# Substitutions in an antibody Fv against a putative bacterial protease

The target is a putative protease from bacteria: MDKQTEGTVVSVKKQWWLKVNTKMLRMGPLDGTTFPHIAKVKYSVDGTEYSKLVWINAGHPVPKVGDTVHVRYRSDKPKKAKVL

The starting Fv, numbered sequentially along each chain, is: VH: QVQLVQSGAEVKKPGASVKVSCKAFGYTDSIYVIHWVRQAPGQGLEWVGWIFMQVPMIRYAQKFQGRVTMTRDTSISTAYMELSRLRSDDTAVYYCARRDLFELDVISSWGQGTMVTVSS VL: DIQMTQSPSSVSASVGDRVTIACQASQYIDDLVNWYQQRPGKAPQLLIYKASTLYSGVPSRFSGSGSGTDFTLTINSLQPEDFATYYCQQDYGADPTFGGGTKLEIK

Computed backbone of the complex, before any changes:
């Protein structure tokens, strides 16, 4: 069954090579241009440390290093996790 | 550390299709893109497209649009490239190459290549 | 498409020589150029990324430089194992493109 714990964002990496324009019509030079990100989250289960990479689509909120997030994991396989 | 193993060489007639596989070994928790790059005998490297393994995102080079289909099976960490309506100038070695999007963020791991020969 | 023009197409040199290979982009690409070595019958291998950063395990005789549109790969004190073809690759957009290659022959 799934359990929850708190995880910490330990790094965030912007995906510079994947420039995504979220609008099809021109509204200005910088309008609609965003980048996806990958965040690394660390969490502990029963004294063992685990990590999970999270893809963040362009235009979605980007967490900061040090942020607390919620992690749902399988009690029998803590590596099987989802960052909420 | 990371190995990409491709399917074996193929000999095809013009008008046929070929499907090349690329299986990744040694990955556990990673986010990466598989590029396909071909090289005709004695020629340079030509990018065909890429497929994102963890997100449904694909991009084809314009030259191959309409003839190439890239798919993936994430349960076995395998990417596929299918090229249809083959012609003699499709004869090439087809490489898969991995771009890890977190650690290094550059194409750094290459498969051994798959020779595809198109002849009448 | 961003075109990468590589020169020369081939060069012959002796062991110990200094060899410089040029790559020019058709538009500004910042420092987003990678260099690959391809030995005969083998897949390409990464040498340098972001114009000047050596990939792990690459000998220090390899160096890269440039920014904007003009980039170079330099091999200082050429060794017999450096016989190969070298490719630049732009990493600026989602659609990578490669230079035409430079075949290095060692006399």
């Amino acid at each position: 069954m799934d359990k929850q714990t708190e995880g910490t964002v330990v790094s965030v990496k912007k995906q510079w090579w994947l420039k995504v324009n979220t609008k099809m019509l021109r509204m200005g030079p910088l309008d609609g241009t965003t980048f996806p990100h990958i965040a690394k989250v660390k969490y502990s289960v029963d004294g063992t440390e685990y990590s999970k990479l999270v893809w963040i689509n362009a235009g979605h909120p980007v967490p900061k290093v040090g942020d607390t997030v919620h992690v749902r994991y399988r009690s029998d396989k803590p590596k099987k996790a989802k960052v909420l | 550390q990371v190995q990409l193993v491709q399917s074996g060489a193929e000999v095809k007639k013009p008008g046929a299709s070929v499907k090349v596989s690329c299986k990744a070994f040694g990955y556990t928790d990673s986010i990466y893109v598989i590029h396909w790059v071909r090289q005709a005998p004695g020629q340079g490297l030509e990018w065909v497209g890429w497929i994102f393994m963890q997100v449904p995102m694909i991009r084809y080079a314009q030259k191959f649009q309409g003839r190439v289909t890239m798919t993936r099976d994430t349960s076995i960490s395998t990417a596929y490239m299918e090229l249809s309506r083959l012609r003699s100038d499709d004869t090439a070695v087809y490489y898969c190459a991995r771009r890890d999007l977190f650690e290094l963020d550059v194409i750094s791991s290459w498969g051994q290549g798959t020779m595809v020969t198109v002849s009448s | 498409d961003i075109q990468m023009t590589q020169s020369p197409s081939s060069v012959s040199a002796s062991v110990g020589d200094r060899v410089t290979i040029a790559c020019q982009a058709s538009q500004y690409i910042d420092d987003l150029v990678n260099w690959y070595q391809q030995r005969p019958g083998k897949a390409p291998q990464l040498l340098i990324y972001k114009a000047s950063t050596l990939y792990s395990g690459v000998p220090s005789r390899f160096s890269g430089s440039g920014s904007g549109t003009d980039f170079t790969l330099t091999i200082n004190s050429l060794q017999p194992e450096d016989f190969a073809t070298y490719y630049c690759q732009q990493d600026y957009g989602a659609d990578p493109t490669f230079g035409g290659g430079t075949k290095l022959e060692i006399k």

Nothing here was measured at the bench; both the structures and the effects on binding are computed predictions.

## Trial 1: Heavy-chain R99W and D105G

Heavy-chain R99W and D105G, both in CDR-H3, are together predicted to impair binding. The new tryptophan lies against target W17, as the arginine does, but glycine gives up the aspartate's contact with target K13. Heavy-chain V33 also loses target W17, and heavy-chain W50 loses target L18, so the bulky indole may be unsettling its neighbours. The starting design remains the baseline.

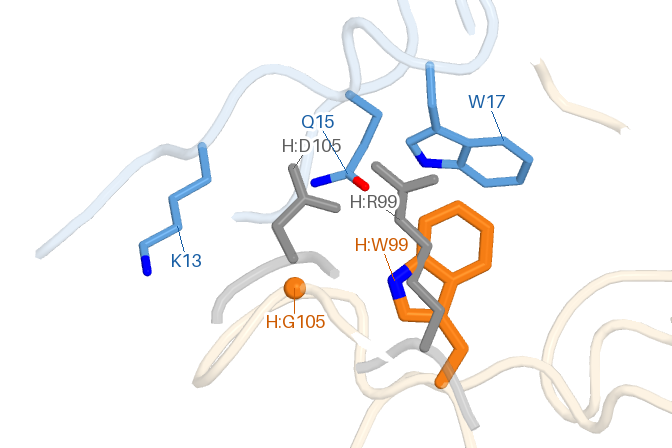
Heavy-chain R99W and D105G, with old side chains in gray, new ones in orange and target K13, Q15 and W17 in blue. Dashes in these pictures mark polar contacts in a single prediction; the text follows the consensus of the predictions, so the two can differ.

## Trial 2: Heavy-chain L101Y and light-chain Y92F

Pairing heavy-chain L101Y in CDR-H3 with light-chain Y92F in CDR-L3 impairs predicted binding, and neither is kept. Y101 preserves the backbone hydrogen bond to target Q15 and the packing against target W17, while F92 loses a glancing contact with W17. Nearby, heavy-chain F52 gains target W17, but heavy-chain V33 and R99 lose it, and heavy-chain W50 parts from target L18. This rearrangement plausibly costs more than it returns.

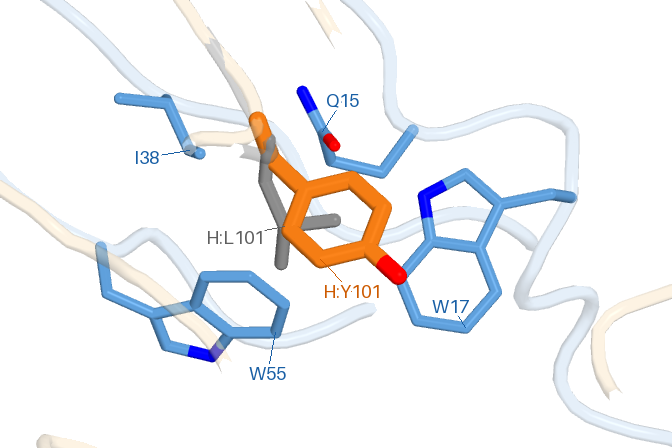
Heavy-chain L101Y beside target Q15, W17, I38 and W55.

## Trial 3: Heavy-chain S30F and W50Y

Heavy-chain S30F in CDR-H1 and W50Y in CDR-H2 are predicted to impair binding, so the baseline stands. The serine only grazes target L53, and phenylalanine finds no stable partner. W50 spans target W17 and L18, whereas the smaller tyrosine reaches only W17. Heavy-chain F52 picks up both target residues, apparently without making up for the broad indole.

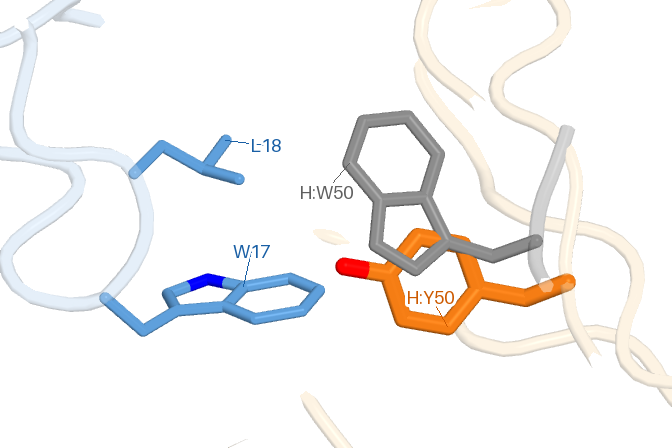
Heavy-chain W50Y with target W17 and L18.

## Trial 4: Heavy-chain R99Y and F102Y

With heavy-chain R99Y and F102Y in CDR-H3, predicted binding is impaired, and the pair is dropped. Y99 lets go of target W17. Y102 retains the backbone hydrogen bond to target K13 and the packing against I38, K40 and L53, and adds a hydrogen bond to target S11, but no longer packs against K13. Heavy-chain D105 gains a salt bridge to that lysine. The new polar contacts, which must compete with water, may not repay the lost packing.

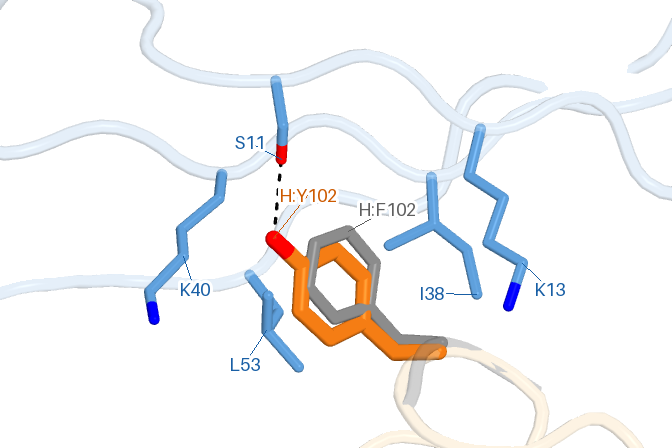
Heavy-chain F102Y among target S11, K13, I38, K40 and L53.

## Trial 5: Heavy-chain R99I and L104F

The CDR-H3 substitutions heavy-chain R99I and L104F leave predicted binding about the same and are not adopted. Position 99 loses target W17, position 104 loses its faint touch on target K13, and heavy-chain D105 again forms a salt bridge with K13. Gains and losses may cancel, and the arginine seems dispensable in this setting.

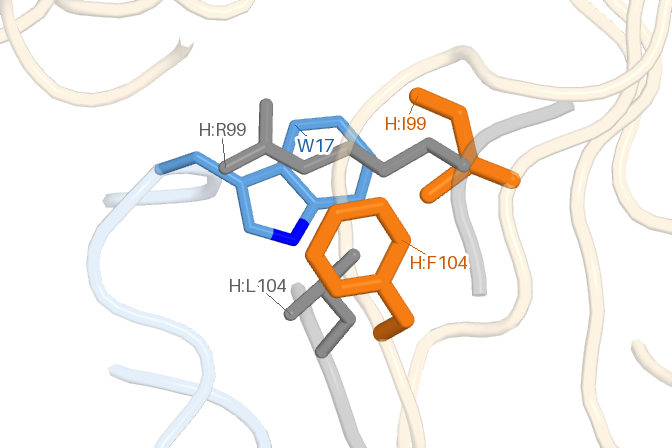
Heavy-chain R99I and L104F with target W17.

## Trial 6: Heavy-chain E103D and light-chain A94I

Heavy-chain E103D in CDR-H3 and light-chain A94I in CDR-L3 make little difference to predicted binding, so the baseline is unchanged. The shorter acid keeps the backbone hydrogen bond to target K13. Isoleucine still rests against target W17 and now reaches L18, but the alanine's main-chain hydrogen bond to the W17 backbone disappears. It looks like an even exchange of a hydrogen bond for nonpolar contact.

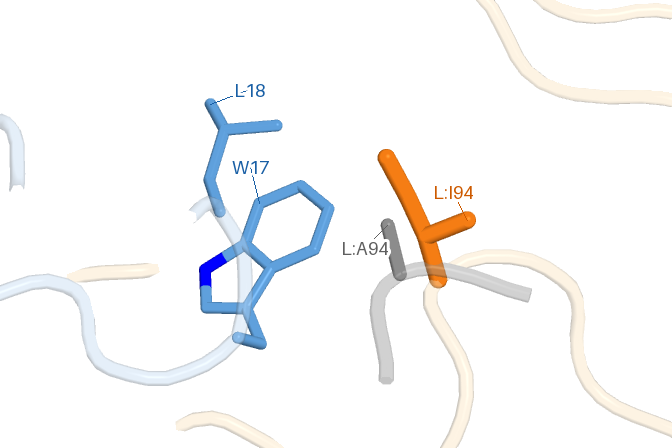
Light-chain A94I beside target W17 and L18.

## Trial 7: Heavy-chain F52T and D105N

Heavy-chain F52T in CDR-H2 and D105N in CDR-H3 are predicted to improve binding, and both enter the baseline. Threonine gives up the phenylalanine's contact with target W55. Where D105 leans on target K13, N105 hydrogen-bonds to target Q15 and W17; an amide can both donate and accept, which may suit this loop. Heavy-chain M57 and L101 now meet target W55, and heavy-chain D29 forms a salt bridge with target K79. The new hydrogen bonds are an attractive explanation, but neither substitution is tested alone.

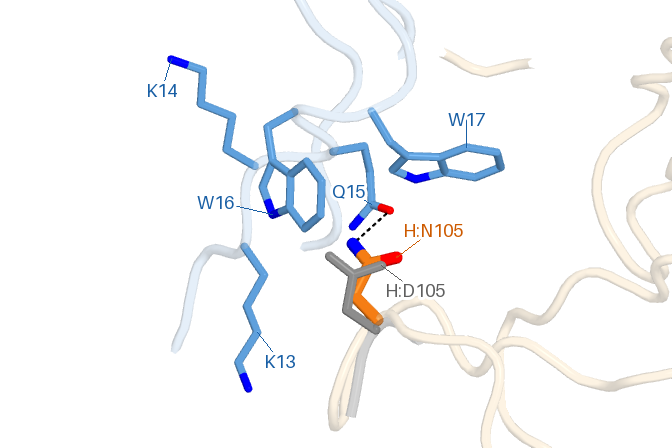
Heavy-chain D105N alongside target K13 through W17.

## Trial 8: Heavy-chain R99Q and L101Y

Combining heavy-chain R99Q and L101Y is predicted to impair binding severely, and the pair is discarded. In the baseline both CDR-H3 residues contact target W17, and L101 also touches target W55 and makes a backbone hydrogen bond to Q15. The variant cannot be placed reliably on the target, so its contacts are unknown. Disturbing two neighbours of W17 at once is a possible cause.

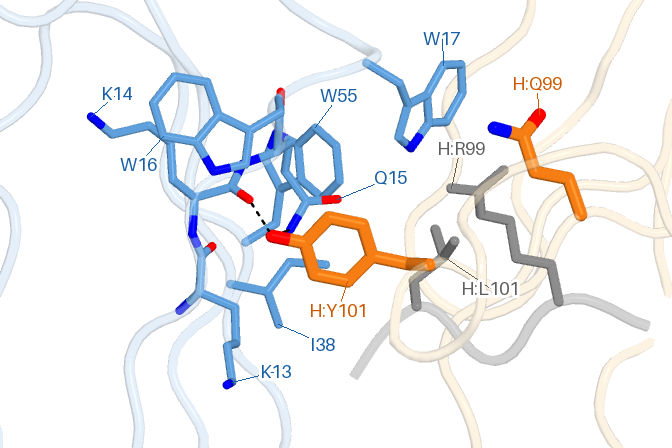
Heavy-chain L101Y and R99Q with target K13 through W17, I38 and W55.

## Trial 9: Heavy-chain R99S and N105S

Heavy-chain R99S and N105S greatly impair predicted binding, leaving the baseline as it is. No trustworthy pose emerges, so only the old contacts can guide us. Serine may be too short to replace either the arginine's packing against target W17 or the asparagine's hydrogen bonds to target Q15 and W17.

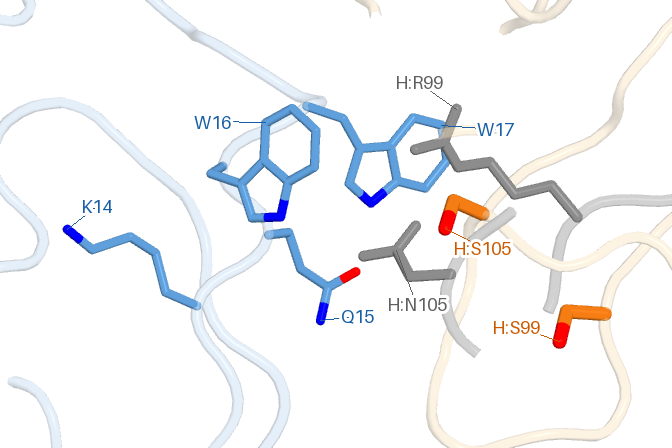
Heavy-chain N105S and R99S with target K14, Q15, W16 and W17.

## Trial 10: Heavy-chain N105S and light-chain A94I

When heavy-chain N105S accompanies light-chain A94I, predicted binding is impaired, and neither carries forward. S105 merely brushes target W17, without the asparagine's hydrogen bonds. I94 contacts target L18 but loses both the backbone hydrogen bond and the packing with W17. Because A94I is tolerated in trial 6, suspicion falls on the serine, although the baseline differs and the isoleucine sits differently here.

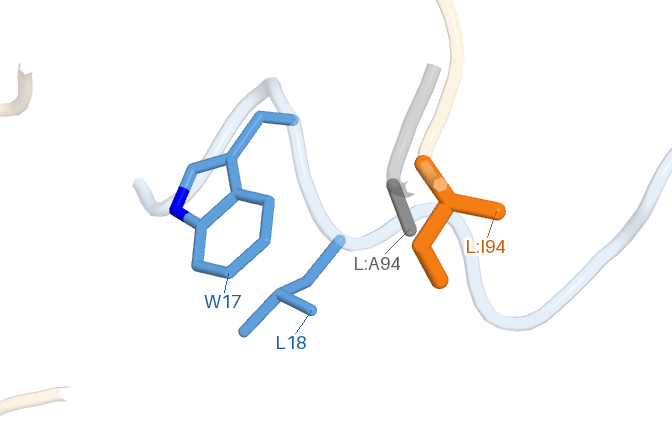
Light-chain A94I near target W17 and L18.

## Trial 11: Heavy-chain L101V and E103D

Shortening two CDR-H3 side chains through heavy-chain L101V and E103D is predicted to impair binding sharply, so the baseline holds. Valine retains the contacts with target Q15 and W17 but exchanges W55 for I38, and D103 loses a marginal contact with target K13. The effects spread: heavy-chain F102 loses its backbone hydrogen bond to K13, heavy-chain I31 leaves target I38, and the salt bridge to target K79 breaks. A β-branched residue at 101 may reseat the loop, though the aspartate could contribute.

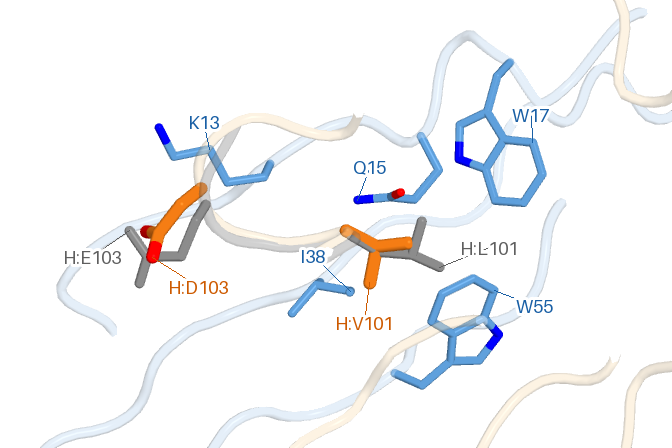
Heavy-chain L101V and E103D with target K13, Q15, W17, I38 and W55.

## Trial 12: Heavy-chain N105L and light-chain G93E

Heavy-chain N105L and light-chain G93E, in CDR-H3 and CDR-L3, are predicted to impair binding and are set aside. Leucine lies along target K13, Q15 and W16, but its side chain cannot hydrogen-bond. E93, like the glycine, only skims target W17. Light-chain A94 gains target L18, while heavy-chain D29, L101 and F102 lose target K79, W55 and S11, respectively. Nonpolar bulk at 105 seems a poor replacement for the amide.

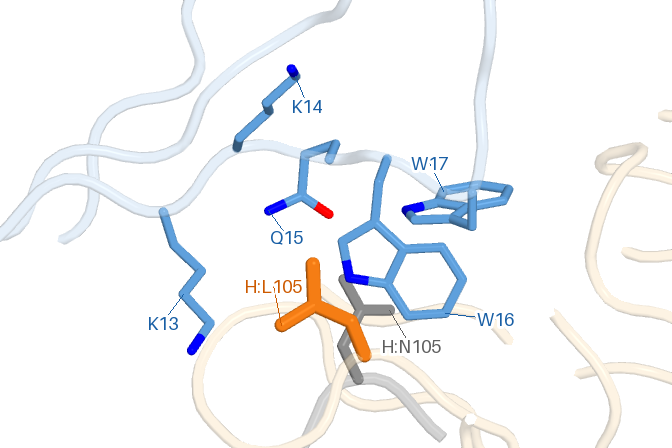
Heavy-chain N105L alongside target K13 through W17.

## Trial 13: Heavy-chain M57F and light-chain K50Y

With heavy-chain M57F in CDR-H2 and light-chain K50Y in CDR-L2, predicted binding is essentially unchanged, and the baseline stays. Position 57 trades target L18 and W55 for K19, while Y50 reaches target K40 and L53, where the lysine has no lasting contact. The Fv adopts a different pose, so these contacts say little about either substitution in the baseline's orientation.

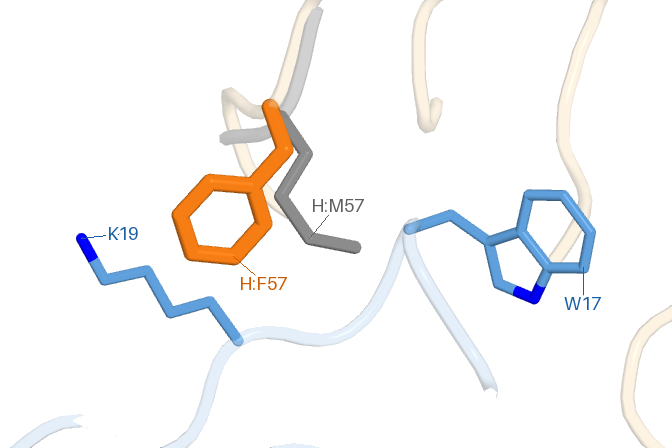
Heavy-chain M57F with target W17 and K19, the old binder superimposed on the new pose.

## Trial 14: Heavy-chain V33A and E103D

Heavy-chain V33A in CDR-H1, together with heavy-chain E103D, is predicted to impair binding greatly, and both are left behind. The variant has no dependable pose. In the baseline, V33 sits against target W17, whereas E103 hardly reaches target K13. Lost packing around W17 is a reasonable guess, but E103D, although tolerated in trial 6, also features in the large decline of trial 11.

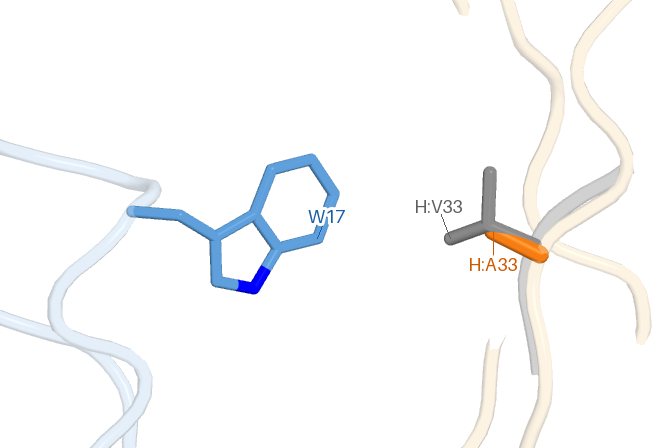
Heavy-chain V33A with target W17, the variant superimposed on the earlier design's pose.

## Trial 15: Heavy-chain T52I and light-chain L32Y

Heavy-chain T52I in CDR-H2 and light-chain L32Y in CDR-L1 are predicted to improve binding, and both join the baseline. Isoleucine restores the contact with target W55 that threonine lacks, while heavy-chain M57 withdraws from that residue. Tyrosine, like leucine, rests against target W16, perhaps offering the indole a broader face. Either or both could account for the gain.

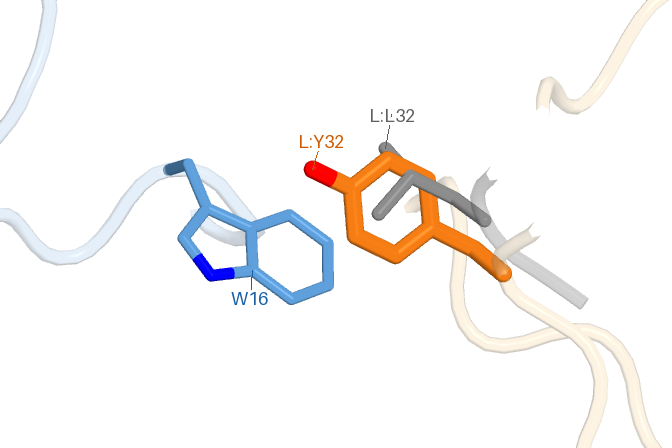
Light-chain L32Y beside target W16.

## The final design and what the target favors

The best design carries heavy-chain F52I and D105N and light-chain L32Y, and is predicted to bind far better than the start, with a confidently modelled interface: VH: QVQLVQSGAEVKKPGASVKVSCKAFGYTDSIYVIHWVRQAPGQGLEWVGWIIMQVPMIRYAQKFQGRVTMTRDTSISTAYMELSRLRSDDTAVYYCARRDLFELNVISSWGQGTMVTVSS VL: DIQMTQSPSSVSASVGDRVTIACQASQYIDDYVNWYQQRPGKAPQLLIYKASTLYSGVPSRFSGSGSGTDFTLTINSLQPEDFATYYCQQDYGADPTFGGGTKLEIK

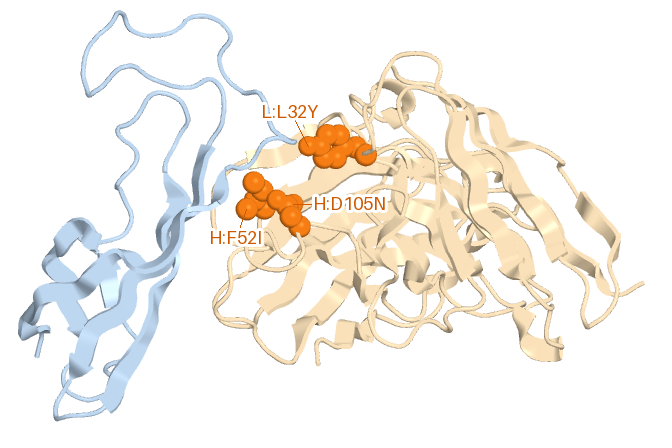
The final complex, with the target in pale blue, the binder in pale orange and side chains that differ from the start as orange spheres.

The predictions favor a binder that surrounds target W17 while hydrogen-bonding to its loop. Heavy-chain V33, W50, R99 and L101 supply the packing, with W50 and M57 also covering target L18, and a small light-chain A94 pairs with the W17 backbone. At heavy-chain 105, the favored residue is asparagine, which in the final model hydrogen-bonds to target Q15. An aromatic light-chain Y32 meets target W16.

On the target's strands, the preference is mostly for nonpolar side chains. Heavy-chain I31, I52, V55 and L101 gather around target W55, while heavy-chain F102 covers target S11, K13, I38, K40 and L53 and makes a backbone hydrogen bond to K13. An acidic heavy-chain D29 adds the salt bridge to target K79.

The predictions discourage shrinking heavy-chain V33, W50 or L101, placing tyrosine at heavy-chain 101 or 102, putting an aromatic or a shorter polar residue at heavy-chain 99, and replacing heavy-chain N105 with serine or leucine. Because the substitutions all come in pairs, each of these single-position preferences remains an inference.